Mutations at the interface of a nanobody with a Saccharospirillum DUF6586 family protein

Target, a DUF6586 family protein from Saccharospirillum: MNRRGLTNALLYQARLMLTLAEQEAVPAQRQACASSFEVLAHRAWLAAQCEAAESYGVSLAPETPLSELLDAWRERRPDAWELNAVQAGLGQSGHWMQQLHRYLTHWSTGVIPEGVKKADPNRIALVSDDNQEPTNHYRRILNELQQWVDDVRAQGDHS

Starting nanobody (VHH): EVKLVESGGGLVQPGGSLRLSCAASGFTIKGYLMGWYRQTPGKQRDLVADIFELIYPNYGDSVKGRFTISRDNTKNTVYLQMNSLKPEDTAVYYCAARRPKTIEPDYWGQGTQVTVSS

Here is the predicted structure of the unmutated complex.
């Protein structure tokens, strides 16, 4: 499976899990689908960054730590708009890339990035929260991720 | 004929604001990395800000938090909102269009003077 194919598969599977989470009435099963979405979405984001970096001649293994990927990418092309977008997103509170980075950290280390005792019901709490729009957070992240992937690829279709 | 035309420059006191506009004709700015550069005498042009599409802005360290780049593809125009201006911001400001994978801009404007002094 090539890099574009890997990104596509992860995005597709993430979308499926979100759809299942939105439809599932059983709380434990809904949580499993939501957790699966978080895993698939951050991995799709990493795969898309690898895909973008490869267009600049940076070719690293898919499991390469994010910091190593960004360092190698910056060394090759510090003026790449895709790299600037990732760095800006990671530096901006509330940005969708920060949310994906939280998922990455959680599922790679087991540490919940938002502090220990505070439950933030908007992002991690699922559809059973009494918030009127409990899944809008995940849907917004997926839409933003898909848009960024589309924008990254549009440049490769024209020399 | 491809043109980038800057406007909105002028003289302003420190702490003031200006809004620069760059109208493009002869091509569509969609798909270009649109940017603002500035130059003082004897120096190279420095990147002030650029933006890919509507939502991927990038800023030089000295202007971050004070300047905002935006674009309107329907008007084929890019903007630079400049707040909290300092004497160090005095320069000729140029609009440029660059394809994202290249190093050099394809098109440059003529420039507009911004002067910040009391």
């Amino acid at each position: 499976m090539n890099r574009r194919g890997l990104t596509n598969a992860l995005l597709y599977q993430a979308r499926l899990m979100l759809t299942l989470a939105e439809q599932e009435a059983v709380p434990a099963q809904r949580q499993a689908c939501a957790s699966s979405f978080e895993v698939l979405a951050h991995r799709a984001w990493l795969a898309a960054q690898c895909e973008a970096a490869e267009s600049y001649g940076v070719s690293l293994a898919p499991e390469t730590p994010l910091s190593e990927l960004l360092d190698a990418w910056r060394e090759r092309r510090p003026d790449a708009w895709e790299l600037n977008a990732v760095q800006a997103g990671l530096g901006q509170s509330g940005h969708w890339m920060q949310q994906l980075h939280r998922y990455l950290t959680h599922w790679s280390t087991g540490v919940i990035p938002e502090g220990v005792k505070k439950a933030d019901p908007n992002r991690i709490a699922l559809v059973s929260d009494d918030n009127q729009e409990p899944t809008n957070h995940y849907r917004r992240i997926l839409n933003e991720l898909q848009q960024w992937v589309d924008d990254v690829r549009a440049q490769g279709d024209h020399s | 004929e491809v043109k980038l035309v800057e406007s909105g420059g002028g003289l302003v006191q420190p702490g003031g604001s200006l809004r620069l506009s760059c109208a493009a004709s002869g091509f569509t700015i969609k798909g270009y990395l649109m940017g603002w550069y500035r130059q003082t005498p004897g120096k190279q042009r420095d990147l002030v800000a650029d933006i890919f599409e509507l939502i991927y802005p990038n800023y030089g360290d000295s202007v971050k938090g004070r300047f905002t780049i935006s674009r309107d593809n329907t008007k084929n125009t890019v903007y630079l909102q400049m707040n909290s201006l300092k004497p160090e911001d005095t320069a000729v400001y140029y609009c440029a269009a660059r394809r994202p994978k290249t190093i050099e801009p394809d098109y440059w404007g003529q420039g507009t003077q911004v002067t910040v002094s009391s």

The site was largely helical. Nanobody CDR2 lay against target W81, N84, W148, D151 and Q155, while CDR3 met target S55, Y56, W81, E82 and Q155 and the loop carrying R77 and D79. Residues were numbered sequentially along each chain, not by an antibody scheme. All structures and changes in binding were computed, and none was checked by experiment. Each round mutated the parent, meaning the best nanobody up to that point.

Round 1. F52→H in CDR2 gave a large predicted loss. The phenylalanine had rested against target W81 and Q155, and the variant could not be placed reliably. A smaller, more polar ring probably made a poorer partner for the tryptophan. The mutation was dropped.

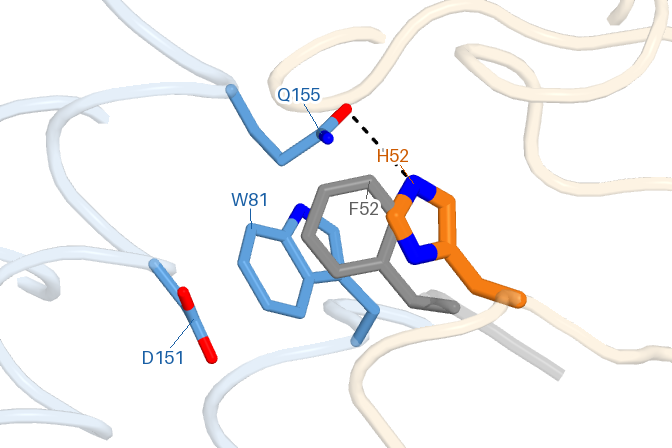
F52→H beside target W81, D151 and Q155, with the old side chain gray, the new one orange and target residues blue. Here and below, any dashes link polar atoms that lie close in one sampled model; a bond that most other predictions lack is treated as absent in the text.

Round 2. Y56→F/P100→S was predicted to impair binding severely. In the parent, CDR2 Y56 lay against target W81, A85, W148 and D151 and hydrogen-bonded to D151, while CDR3 P100 contacted target W81 and Q155. No dependable complex emerged, and the pair was discarded. Losing either the tyrosine hydroxyl or the rigidity of proline could have been responsible.

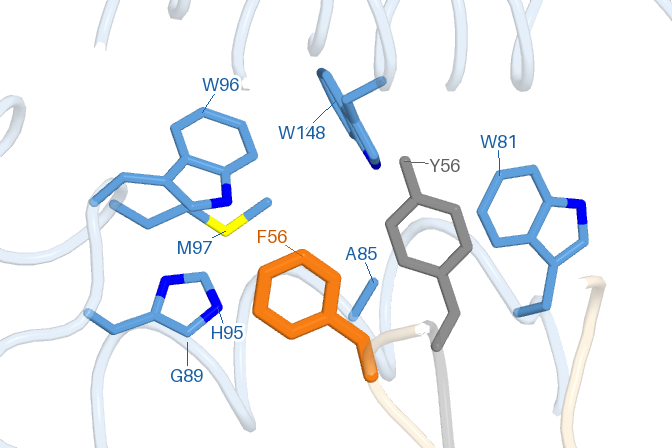
Y56→F, overlaid on the parent's pose, with target residues including W81, A85 and W148.

Round 3. With L33→I/K101→R, predicted affinity decreased sharply, and the parent stayed. CDR1 L33 had only grazed target W81. CDR3 K101 had formed a salt bridge with target E82, hydrogen-bonded to target S55, packed against target Y56 and Q155, and bonded through its backbone to target R77. The bulkier arginine may have fitted this niche poorly, but the variant's placement was uncertain and the mutations were made together.

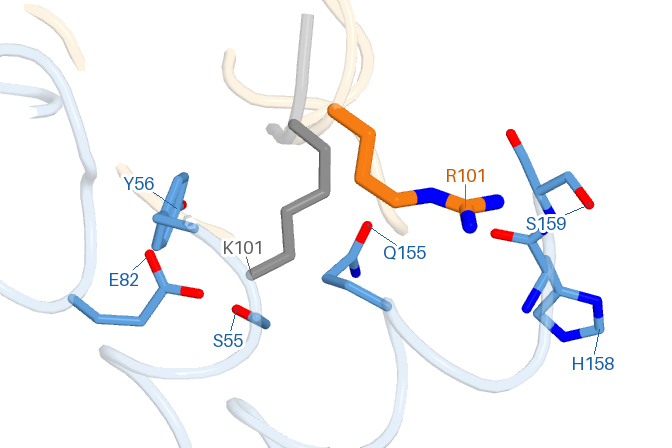
K101→R, overlaid on the parent's pose, near target S55, Y56, E82 and Q155.

Round 4. The predicted effect of N58→D/I103→T was strongly negative. CDR2 N58 had leaned on target N84, and CDR3 I103 had made marginal contact with target R77 and D79. Without a reliable model of the variant, these modest contacts did not explain the result. Neither mutation was kept.

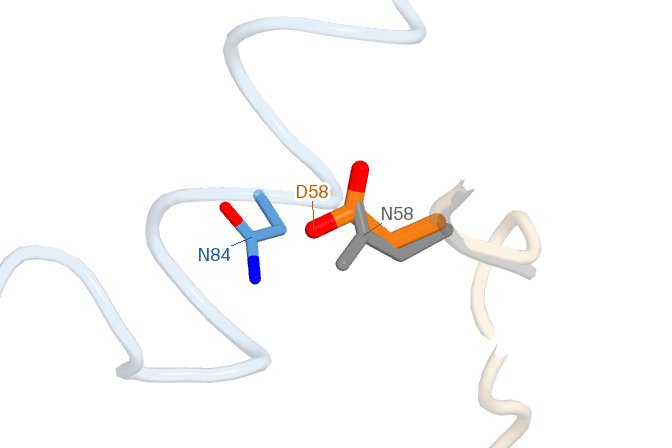
N58→D, overlaid on the parent's pose, beside target N84.

Round 5. I103→Y produced a predicted loss and was set aside. The isoleucine had sat at the fringe of target R77 and D79. A large aromatic ring may have been hard to accommodate beside that loop, although the variant's position was too uncertain to show this.

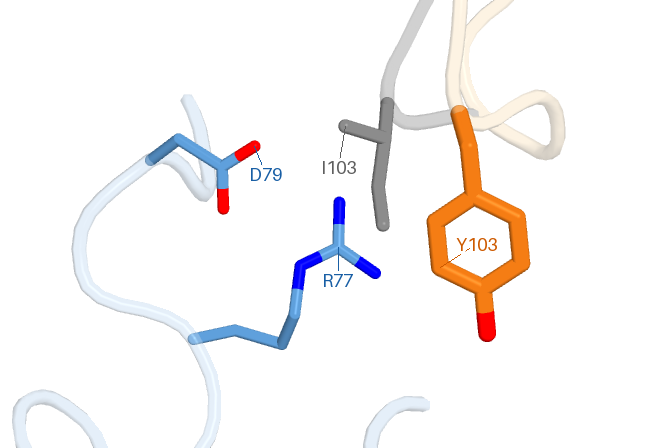
I103→Y, overlaid on the parent's pose, with target R77 and D79.

Round 6. F52→V/N58→S greatly decreased predicted affinity and was rejected. Both side chains became shorter, where F52 had covered target W81 and Q155 and N58 had met target N84, and no clear binding arrangement was found. Removal of the phenyl ring was a plausible cause given round 1, but the serine could also have contributed.

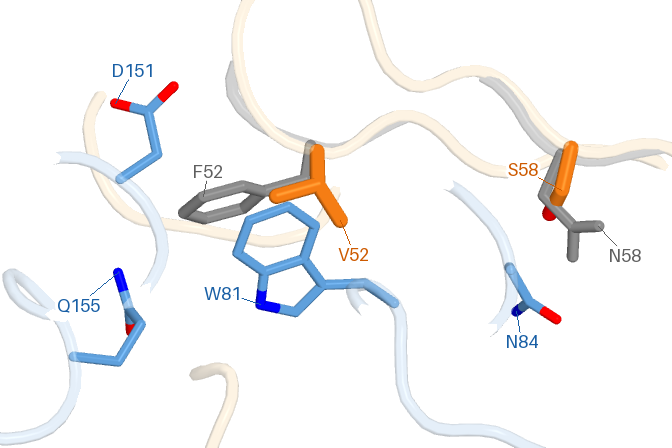
F52→V/N58→S, overlaid on the parent's pose, with target W81, N84, D151 and Q155.

Round 7. For F52→L, the predicted loss was large, and the variant could not be positioned with confidence. Leucine preserved hydrophobicity at the position facing target W81 and Q155, as histidine had preserved aromaticity. Since neither sufficed, this surface appeared to need a broad, flat, nonpolar ring. F52 was retained.

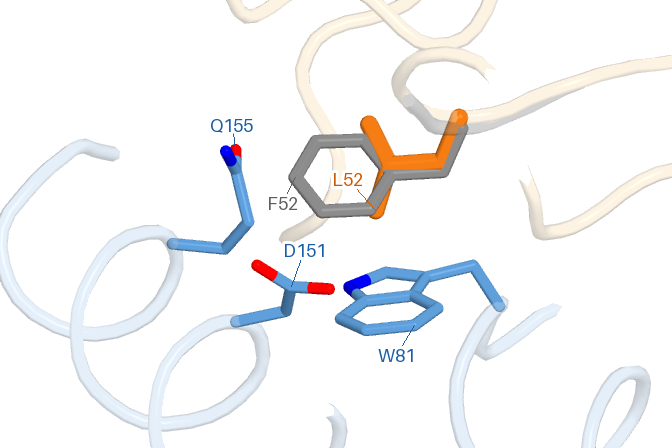
F52→L with target W81, D151 and Q155.

Round 8. R98→D/R99→L in CDR3 had a strongly negative predicted effect. R98 had hydrogen-bonded to the backbone of target D79 despite lying near the positive target R77, and R99 had just reached target S159. Aspartate removed the like-charge pairing but could not donate that hydrogen bond, which may have mattered more. The complex was poorly defined and the leucine's share unknown, and the parent was unchanged.

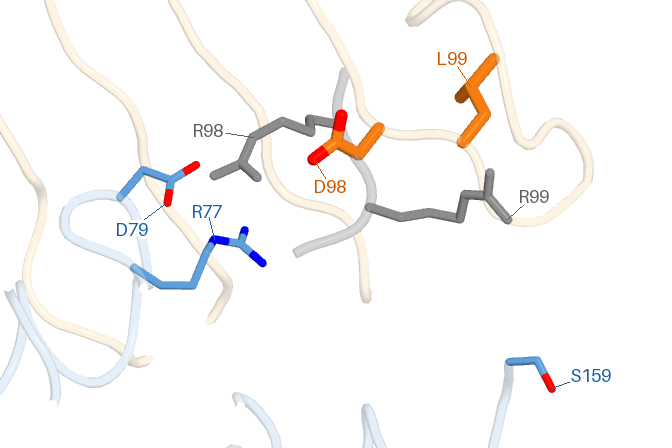
R98→D/R99→L, overlaid on the parent's pose, with target R77, D79 and S159.

Round 9. L33→V was predicted to impair binding greatly and was not adopted. The leucine's slight contact with target W81 did not account for so large an effect, and the variant gave no trustworthy structure. Valine, like the isoleucine of round 3, branches next to the backbone, so the shape of leucine may have supported local packing.

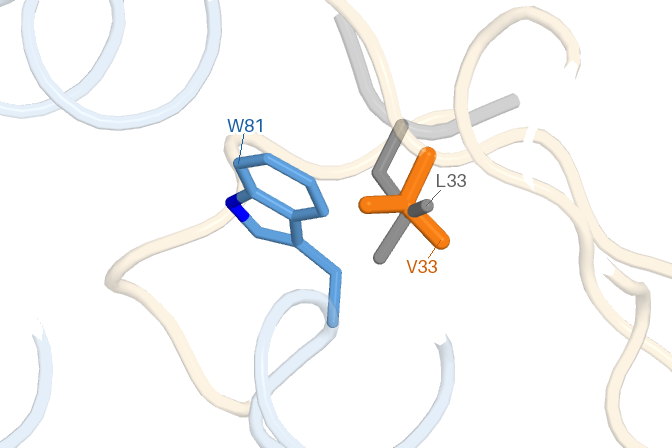
L33→V beside target W81.

Round 10. T102→E in CDR3 gave a predicted gain, and the variant became the parent. Threonine had only brushed target R77 and D79, whereas E102 hydrogen-bonded to R77 through its backbone. A negative charge near that arginine may also have helped, although no salt bridge was modelled.

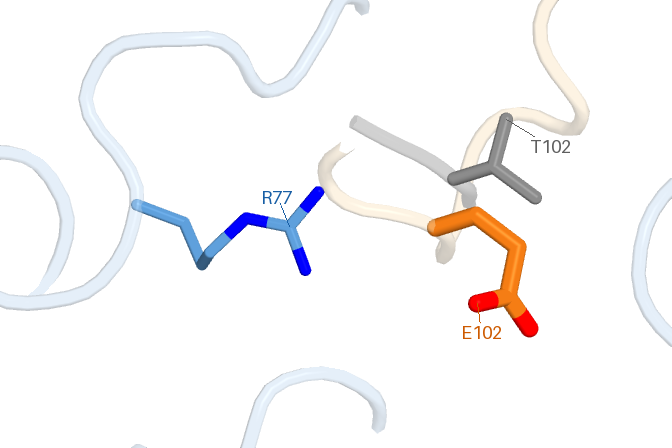
T102→E beside target R77.

Round 11. Predicted affinity increased with E53→K in CDR2, which was carried forward. The glutamate had placed a negative charge close to target D151, while the lysine packed against D151 and formed a salt bridge with it. Turning repulsion into attraction apparently outweighed the loss of contact between nanobody P100 and target W81.

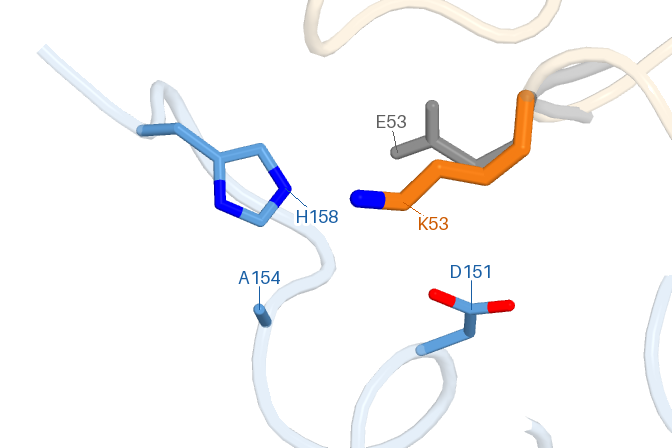
E53→K with target D151, A154 and H158.

Round 12. Y56→S led to a large predicted loss and was discarded. The nanobody's tyrosine had lain against target W81, W148 and D151, with a hydrogen bond to D151. Serine kept a hydroxyl but was presumably too short to reach the aspartate or cover the tryptophans. No reliable placement was obtained.

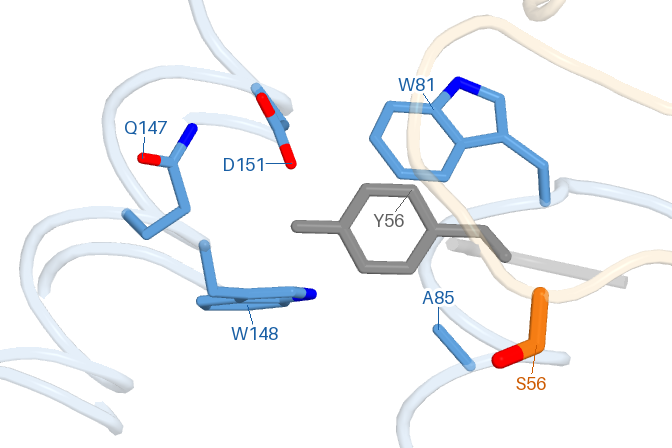
Y56→S with target W81, A85, Q147, W148 and D151.

Round 13. I55→R/I103→S was predicted to improve binding greatly, and both mutations entered the parent. Each isoleucine had made little contact. In CDR2, R55 now formed salt bridges with target E144 and D151 and lay along Q147, while nanobody K53 lost its bridge to D151. In CDR3, S103 hydrogen-bonded to target R77 and D79. Both polar replacements seemed to suit their charged surroundings, but this round did not separate their contributions.

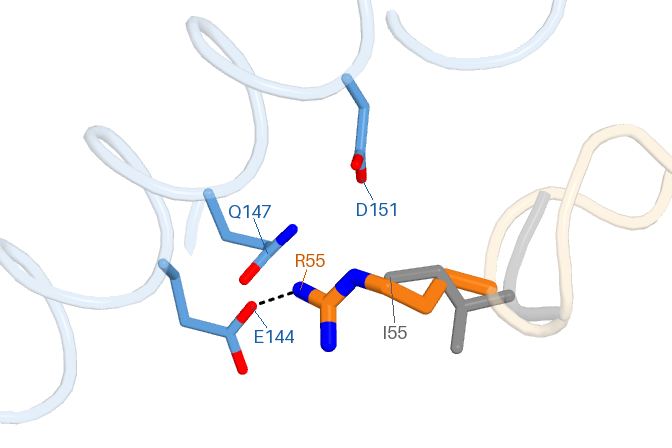
I55→R with target E144, Q147 and D151.

Round 14. The predicted effect of N58→D alone was negative, so asparagine stayed. Both residues rested on target N84, and the contacts therefore offered no explanation. A negative charge may have been less welcome here than a neutral amide.

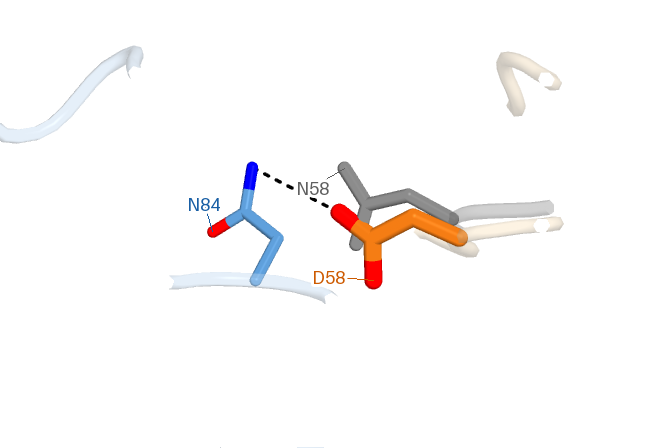
N58→D beside target N84.

Round 15. R55→Q decreased predicted affinity. The salt bridges to target E144 and D151 disappeared, and glutamine only skimmed target Q147 and D151. Nanobody K53 regained its bridge to D151 without making up the difference. This suggested that arginine's charge and reach mattered at the acidic patch, and R55 was kept.

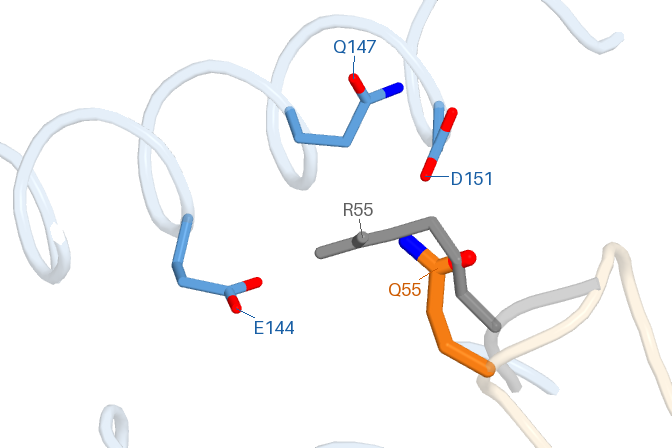
R55→Q with target E144, Q147 and D151.

Round 16. K53→T/P100→R brought a large predicted loss and was rejected. T53 still lay against target D151. Where proline had contacted only target Q155, R100 also reached target Y56 and W81, hydrogen-bonded to target S55 and formed a salt bridge with target E82. However, nanobody R55 lost its bridge to target D151, and nanobody Y56 exchanged its packing and hydrogen bond there for contacts with target W96 and M97. The pair seemed to add CDR3 contacts at the cost of displacing CDR2.

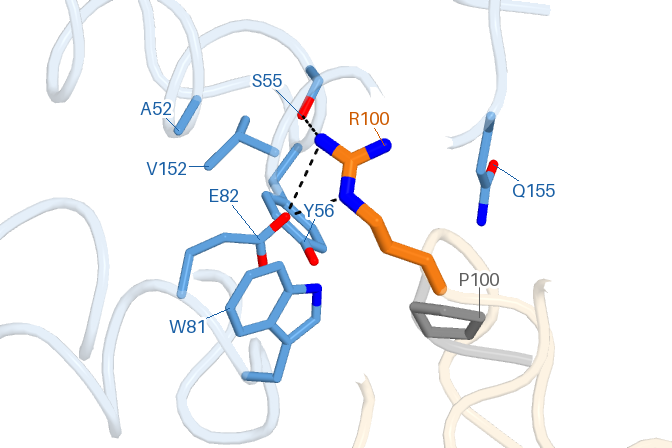
P100→R with target residues including S55, Y56, W81, E82 and Q155.

Round 17. N58→T left predicted affinity essentially unchanged, and the parent was retained. Threonine met target N84 as asparagine had, and nanobody K53 recovered its salt bridge to target D151 without evident benefit. The position appeared to tolerate another small, neutral polar residue.

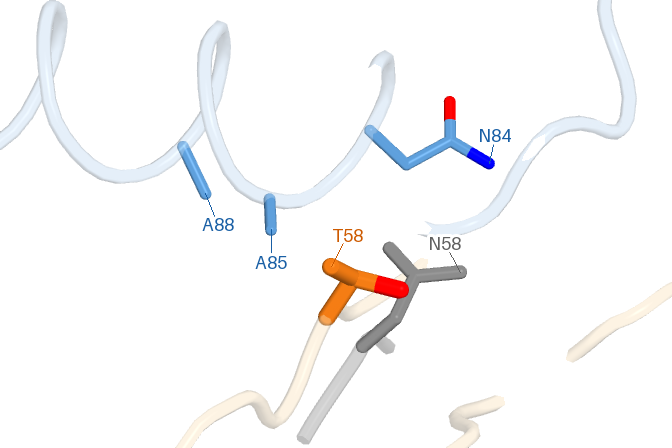
N58→T with target N84, A85 and A88.

The best design was that of round 13, which carried E53→K/I55→R/T102→E/I103→S. It showed a large predicted gain over the start, and its interface was modelled with confidence.

Final nanobody: EVKLVESGGGLVQPGGSLRLSCAASGFTIKGYLMGWYRQTPGKQRDLVADIFKLRYPNYGDSVKGRFTISRDNTKNTVYLQMNSLKPEDTAVYYCAARRPKESEPDYWGQGTQVTVSS

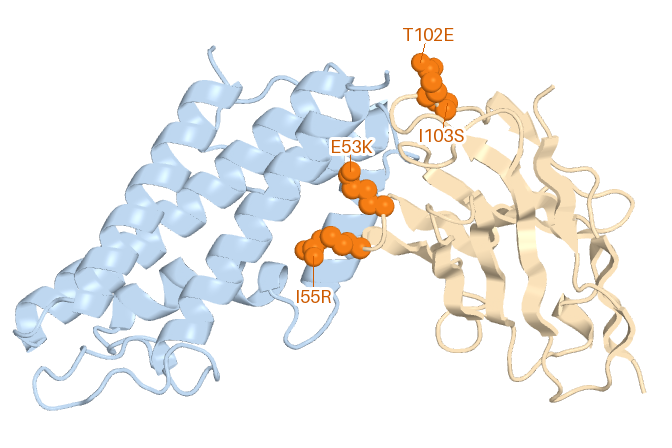
The final complex, with the target pale blue, the nanobody pale orange and side chains that differ from the start as orange spheres.

Overall, the predictions favored an aromatic core flanked by matched polar contacts. Nanobody F52 covered target W81 and Q155, and nanobody Y56 covered target W81 and W148 while hydrogen-bonding to D151. Leucine was preferred at nanobody position 33, which also packed against W81 in the final model. Facing the acidic target residues E144 and D151, long positive side chains were favored at nanobody positions 53 and 55, and neutral asparagine or threonine suited position 58.

In CDR3, the favored design bonded to the target's R77 and D79 through R98, the small polar S103 and the backbones of K101 and E102. It also kept P100 and K101 against target Q155, although these residues and R98 were only ever mutated in pairs. The predictions argued against replacing the nanobody's aromatic rings at 52 and 56, and against branching next to the backbone at 33, acidic residues at 53 or 58, and a bulky ring at 103. They also disfavored new contacts that came at the expense of CDR2's hold on target D151.